# Designing a minibinder for a bacterial YheO domain protein

An arginine in a loop of the target, a bacterial YheO domain protein, meets three strands of the starting minibinder. Beside it, a target helix presents aromatic side chains to the binder's sheet.

Target sequence: MKRLHPILKAFVPMVKALAETLGPDCEVVLHDVSDPERSVVAIENGHVTGRTVGSPLTDFGLYLLRSPRFKNVDYVANYMTRTNDGRKLRSTTVFIRNEAGEVIGFLCINYDTTKAFAVKEFVEQYLKFQNLEEIAGTKEERFVSKVEELLLEAMQEIKSLTGKPLRFASKEEKLAVIKKLDEKGFFLLKGAVEMLAKELGNSKFTVYAYLREARKKGDSIMI

Starting binder, 89 residues: GHPYVLRLNGFDADLLDEAFDAAEELADENGGFNVHVIAFVDADGNETADVFLETDDFTLDDFRDLVDDFLDDFGDDVEADVDEFPRAN

Backbone model:
């Protein structure tokens, strides 16, 4: 077994201390990057990511180590990580450097936010009060439902024809969808442009530009 | 999975939420995984963000197309670099 650098060794007791302070949903990991394939030298609450002592750096960890963009970065706090199983972690990475400024390790903190979001949603439901738009908004609800109906039909059609979600469709395919929606009166409906922009992954400005282009052409745009 | 990275230079902080939403949508709809959206100040002092993800079936060209559409919406001030992060085969 290789010996830990004295700077890294000083962080070892911090791993347990932070994990006990922050609770069981918070994984704390100390990495020694001298052996990327077995970098984890201390870990608490490893069930959050499924890691143990001797686990390797992830591909993201290698990116942090190798990218010159992080040369002067001492830490990044509370950035977003999403695991394979879809959980959202609030992540912090501390870059541990020797006196020459070289990264020799990472201290990582990964807080699983699943319970926090569930509690937030629960509280919001219990604090929900009536408002005038909800009481008066039956007409608005019908517009939203019709917009959603037409958009879902278009999304299913494109996925059937191209094998791709609408967001990844080509400009020509997006123009064809927009032309079909226009023929069905979609753009006369309140909220339609906003909802379509979201589904296309484009701004409202881009949607209006595509609509003008689709209306200008005399021919169908083939998919 | 193949790891890809989008590096944003000249990043407006208001775009971070949209970058995050787009990265999550890629994961949810297309099998992207191990997603990280990290904002920081780079070595030159610029506010920047990186989106890192892995995928089995999502091509670099698919990701570039999404990025190109995103950048067109917000003008010329945001520069982006989309790359495959090399790892040993």
């Amino acid at each position: 077994m290789k010996r830990l650098h004295p700077i890294l060794k000083a962080f070892v007791p911090m791993v347990k201390a932070l994990a006990e302070t922050l609770g069981p949903d918070c994984e704390v990991v100390l990495h020694d990057v001298s052996d990327p394939e077995r970098s984890v030298v201390a870990i608490e609450n490893g069930h959050v990511t499924g890691r143990t002592v001797g686990s390797p750096l992830t591909d993201f960890g290698l990116y942090l180590l190798r990218s010159p963009r992080f040369k002067n970065v001492d830490y990044v706090a509370n950035y977003m990580t999403r695991t394979n199983d879809g959980r959202k972690l609030r992540s912090t990475t501390v870059f541990i450097r020797n006196e020459a400024g070289e990264v020799i390790g990472f201290l990582c903190i990964n807080y699983d936010t699943t319970k926090a979001f569930a509690v937030k949603e629960f509280v919001e439901q219990y604090l929900k009060f009536q408002n005038l738009e909800e009481i008066a908004g039956t007409k608005e609800e019908r517009f939203v439902s019709k917009v959603e109906e037409l958009l879902l039909e278009a999304m299913q059609e494109i996925k059937s024809l191209t094998g791709k979600p609408l967001r990844f469709a080509s400009k020509e395919e997006k123009l064809a969808v927009i032309k079909k929606l226009d023929e069905k009166g979609f753009f006369l409906l309140k909220g339609a442009v906003e909802m379509l922009a979201k589904e296309l992954g484009n701004s409202k400005f881009t949607v209006y530009a595509y609509l003008r282009e689709a209306r200008k052409k005399g021919d169908s745009i083939m998919i | 999975g193949h790891p890809y990275v989008l590096r944003l230079n000249g990043f407006d902080a208001d775009l971070l939420d949209e970058a995050f939403d787009a990265a999550e949508e890629l994961a949810d709809e297309n099998g992207g995984f191990n997603v990280h959206v990290i904002a920081f100040v780079d070595a030159d002092g610029n506010e920047t963000a990186d989106v890192f993800l892995e995928t089995d079936d999502f091509t670099l060209d698919d990701f570039r197309d999404l990025v190109d559409d995103f950048l067109d919406d917000f003008g010329d001030d945001v520069e982006a670099d989309v790359d495959e992060f090399p790892r040993a085969n």

All structures and effects on binding described here come from computation, not measurement. Each mutant makes replacements in the working design, the best binder so far.

## The sheet and its surroundings

Binder A43 shares a backbone hydrogen bond with target R69. What does A43P do?

Result: Predicted affinity is about the same, and the replacement is not kept. Proline rests against R69 but has no amide hydrogen to donate. The new contact may offset the lost bond.

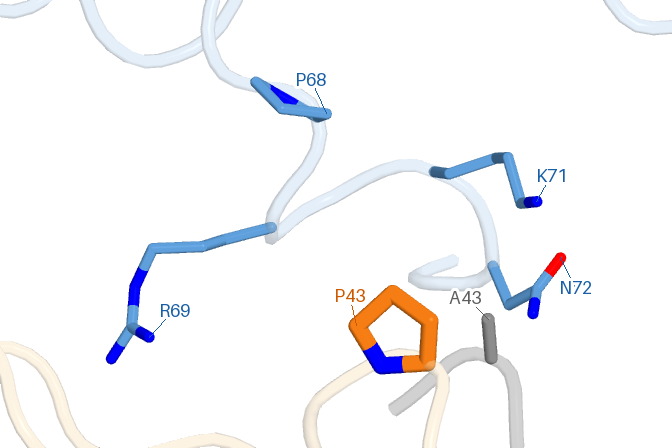
A43P near target P68, R69, K71 and N72, with the old side chain gray, the new one orange and target residues blue. The close-ups each come from a single predicted structure, whose polar contacts are dashed; the text follows the consensus of the predictions, so the two can differ.

Binder F20 touches target M80 and K88, and F58 touches target F168. D50 bonds to target Y63 and R69, while R87 pairs with target D59. How does F20L/D50N/F58D/R87Y fare?

Result: Predicted binding is far weaker, and the mutant cannot be placed reliably. Removing salt bridges and aromatic contacts together is a plausible cause.

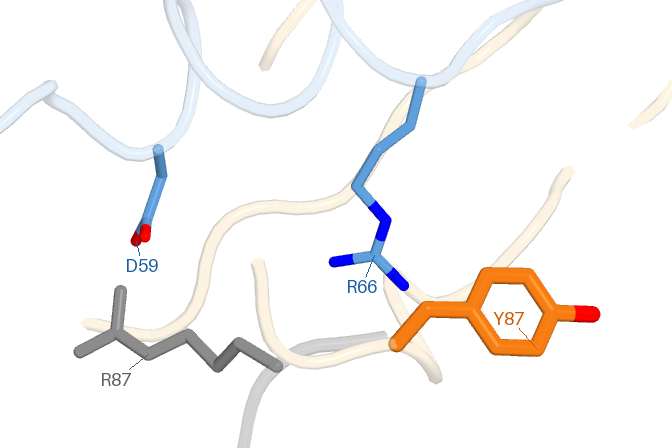
R87Y near target D59 and R66, with the mutant laid onto the earlier pose.

Binder L8 grazes target R69, V37 bonds to the backbone of target M80, E54 lies near like-charged target D59, and L66 contacts target R167 and F168. What follows from L8Y/V37L/E54Y/L66N?

Result: There is a large predicted loss, with no dependable model of the complex. Crowding in the sheet or lost hydrophobic contact at position 66 may outweigh any relief of repulsion.

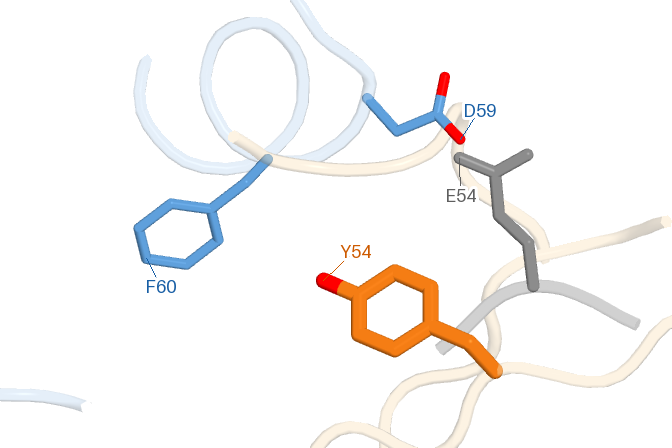
E54Y beside target D59 and F60.

P3, on the binder's first strand, only brushes target D59. Does P3S matter?

Result: Predicted affinity is higher, and P3S joins the working design. Serine hydrogen-bonds to D59, probably helping by giving the carboxylate a donor that proline lacks. Binder N34 also gains a bond to the backbone of target N84.

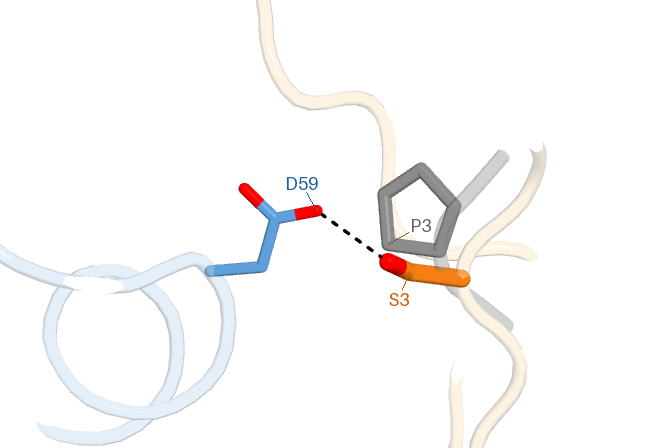
P3S beside target D59.

Binder E29 and N30 have no steady partners. F52 lies against target D59, F60 and Y63, and R87 engages target D59 and R66. What is the effect of E29D/N30R/F52Q/R87E?

Result: The mutant is predicted to destabilize the complex greatly, and its placement is uncertain. Losing the central ring and putting an acid near target D59 are likely causes, though neither is isolated.

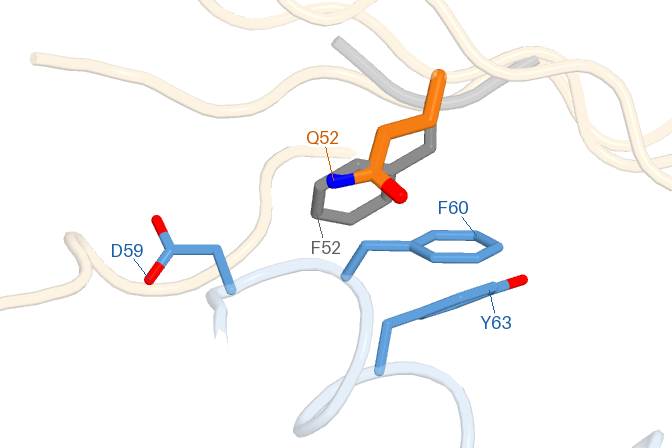
F52Q with target D59, F60 and Y63, the mutant overlaid on the earlier pose.

## Binder loops and flanking helices

N46 and A49, on the binder's third strand, make no lasting target contact, while P86 skims target R66. What happens with N46D/A49V/P86N?

Result: Predicted binding is stronger, and all three are carried forward. The N86 backbone bonds to target R66, binder D42 and A43 settle against target R69, and D73 bonds to target T206. Removing proline may let the loop adjust, but the other replacements could contribute.

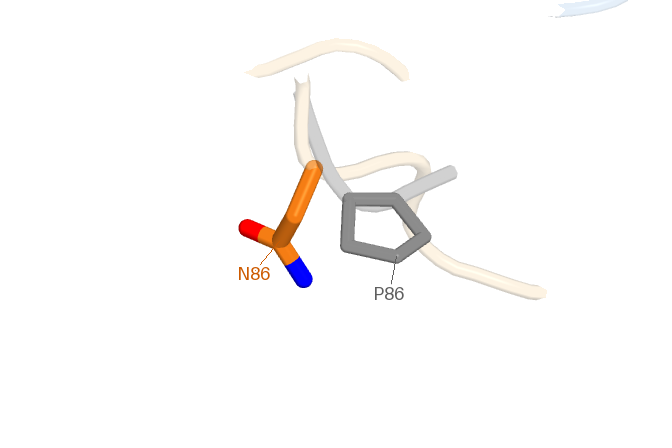
P86N, with no target residue close enough to draw.

Binder F33 leans on target N84 from a loop. How does F33G compare?

Result: Predicted affinity is essentially unchanged, so F33 stays. Glycine only grazes target R82, T83 and N84. Binder N34 loses its backbone bond to R82 while F20 gains contact there, suggesting that the ring is dispensable.

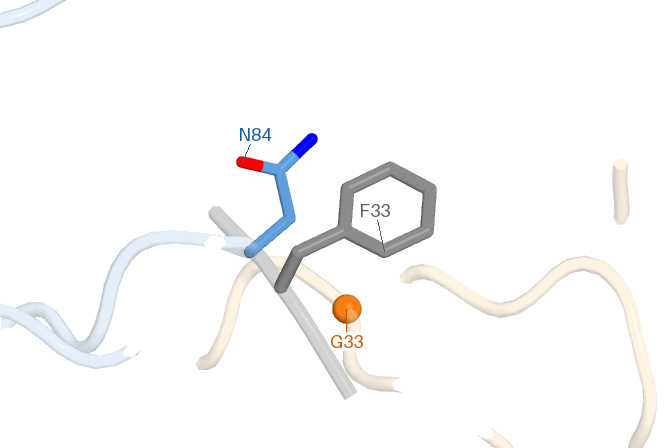
F33G beside target N84.

Binder E25 forms a salt bridge with target R167, F40 contacts target R69 and F70, and D73 hydrogen-bonds to target S203 and T206. What does E25G/F40L/D73F bring?

Result: It brings a predicted loss, and the binder shifts. G25 has no steady partner, L40 retains only target F70, and F73 meets target Y208. That aromatic contact apparently cannot repay the lost interactions.

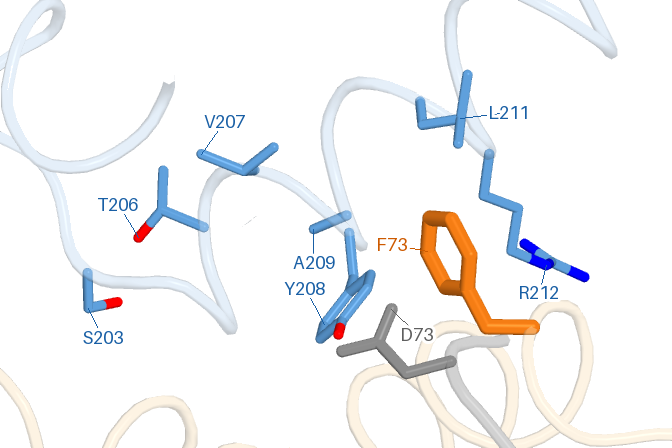
D73F among target residues including S203, T206 and Y208.

## The target's aromatic helix and arginine loop

Binder F52, on the third strand, sits against target D59, F60 and Y63. What does adding a hydroxyl through F52Y do?

Result: Predicted affinity is lower. Tyrosine still touches both target rings and bonds to the F60 backbone, but binder S3 loses its bond to target D59 and I38 loses contact with F60. Accommodating the hydroxyl seems to disturb a close fit, so an added hydrogen bond need not help.

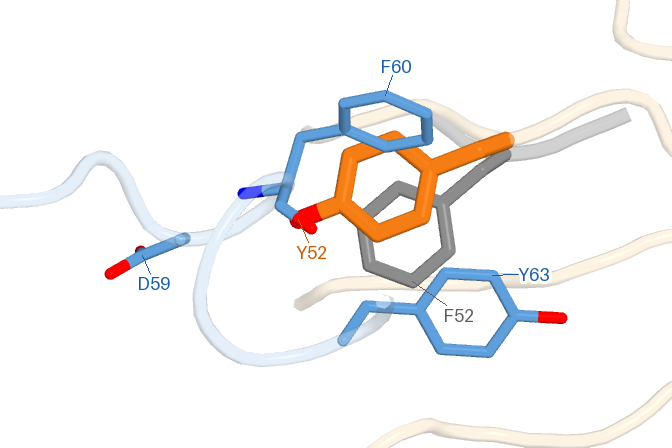
F52Y with target D59, F60 and Y63, the old binder laid onto the new pose.

Binder F40 touches target R69 and F70, E54 is near target D59, and F85 covers target D59, L62 and Y63. How does F40N/E54P/F85K fare?

Result: Predicted binding is much weaker, and no reliable arrangement emerges. Polar side chains probably substitute poorly for the rings, and proline may distort the third strand.

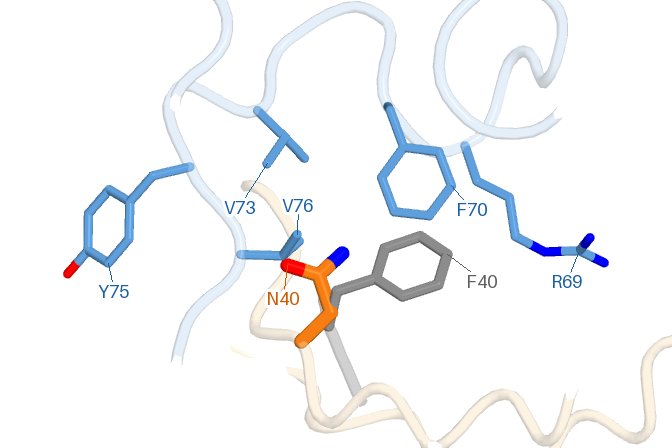
F40N near target R69, F70, V73, Y75 and V76.

Binder R7 lies against like-charged target R69, to which T48 hydrogen-bonds. F20 touches target M80, and N34 bonds to the backbones of target R82 and N84. What comes of R7E/F20Q/N34R/T48A?

Result: The set is predicted to stabilize the complex and enters the working design. E7 touches target R69 and hydrogen-bonds to target Y63, while binder L8 and N9 gain bonds to R69. Q20 still meets target M80, but R34 and A48 make only faint contacts. Relief of repulsion at position 7 is a likely explanation, though it is not tested alone.

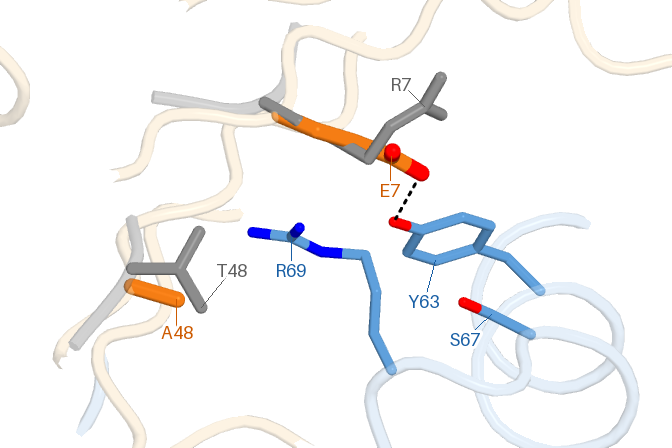
R7E and T48A with target Y63, S67 and R69.

Binder V5 touches target Y63, D28 pairs with target R82, and G32 bonds to the backbone of target N84. R87 forms salt bridges with target E37 and D59 and also contacts L57, L62 and R66. What does V5G/D28E/G32D/R87D do?

Result: Predicted affinity is far lower. G5 and D87 lose steady contact, while E28 and D32 scarcely reach their former partners. Reversing the charge beside two target acids probably contributes, as may uncovering Y63.

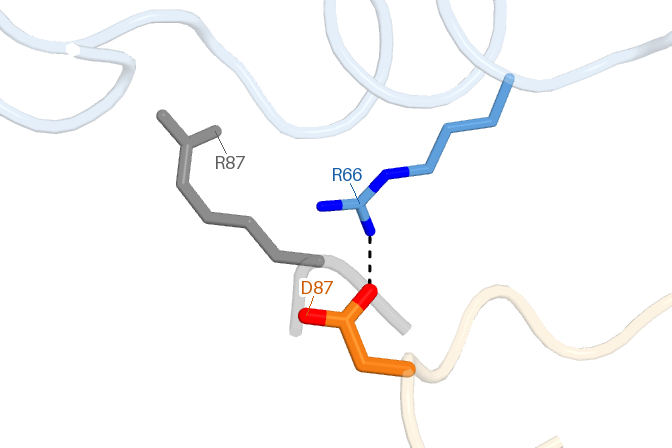
R87D near target R66, with the old binder overlaid on the new pose.

Binder E7 engages target Y63 and R69, R34 grazes target R82 through N84, D83 has no steady partner, and R87 pairs with target E37 and D59. What about E7R/R34D/D83S/R87N?

Result: The predicted loss is large, and the binder moves. R7 again faces target R69, whose bonds to binder L8 and N9 disappear. N87 keeps only a backbone bond to target R66. Renewed repulsion and missing salt bridges could both be responsible.

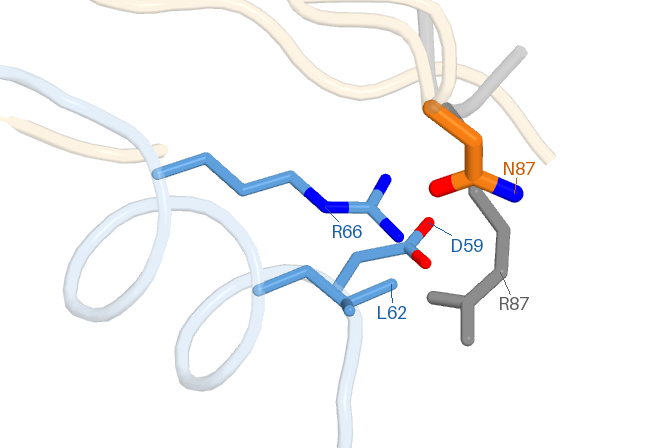
R87N with target D59, L62 and R66, the old binder laid onto the new pose.

## The rim of the interface

Binder Y4, on the first strand, makes no persistent target contact. Does Y4L change anything?

Result: Predicted binding is about level, and Y4 is retained. Leucine also finds no partner, which may explain the tolerance, although binder E24 gains contact with target M80.

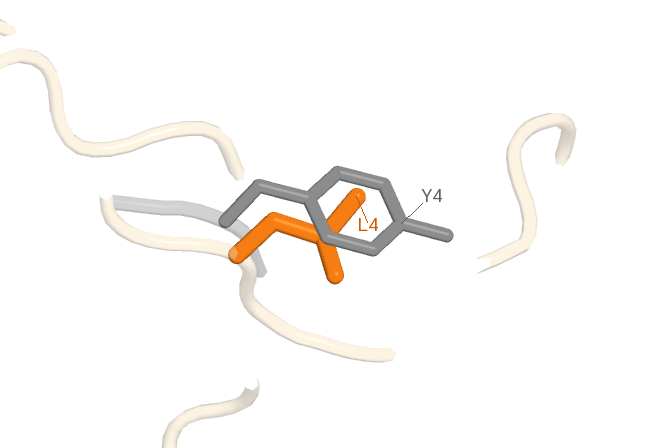
Y4L, with no target residue near enough to show.

Binder E29 is near like-charged target E199, L66 rests on target R167 and F168, and N89 brushes target R66. How does E29R/L66Y/N89W compare?

Result: Predicted binding is weaker, so the working design stands. W89 lies against target R66, but R29 and Y66 have no steady partners. Losing leucine's fit may cost more than tryptophan adds.

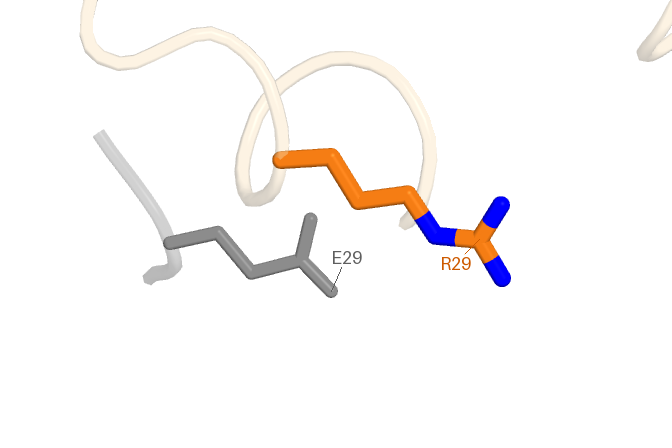
E29R, with the old binder laid onto the new pose and no target residue close enough to draw.

## The whole interface

The best design carries P3S, R7E, F20Q, N34R, N46D, T48A, A49V and P86N. Its predicted affinity is far higher than the starting binder's, and its interface is modelled with confidence.

Final sequence: GHSYVLELNGFDADLLDEAQDAAEELADENGGFRVHVIAFVDADGDEAVDVFLETDDFTLDDFRDLVDDFLDDFGDDVEADVDEFNRAN

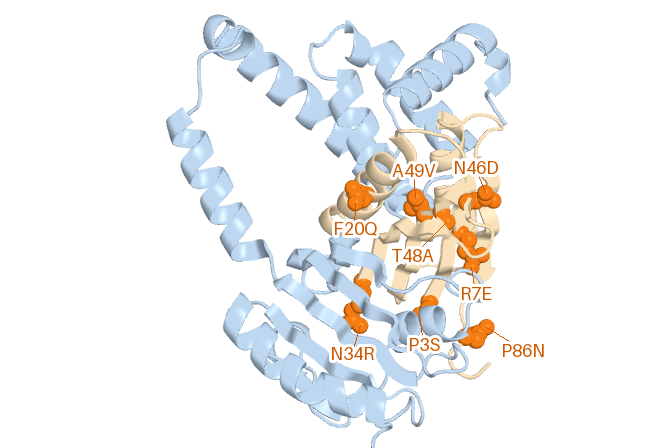
The final complex, with the target pale blue, the binder pale orange and side chains that differ from the start as orange spheres.

The predictions favor a hydrophobic centre, with binder V5, I38, F40, F52 and F85 covering target F60, Y63 and F70. The clearest preference is phenylalanine over tyrosine at position 52. Alongside, binder V35 and V37 pair with the backbone of target R82 and M80, while binder L26, F58 and L66 gather around target F168.

Around this centre, they favor matched polar groups on the binder: serine at 3 for target D59, arginine at 87 for target E37 and D59, and acids at 7 and 50 near target Y63 and R69. Binder acids at 24, 25 and 28 meet target K88, R167 and R82.

The computed losses argue against a positive charge at binder position 7, giving up R87 or L66, and polar substitutes for F40, F52 or F85. Apart from F52Y, these warnings rest on combined replacements, so each position's share remains an inference.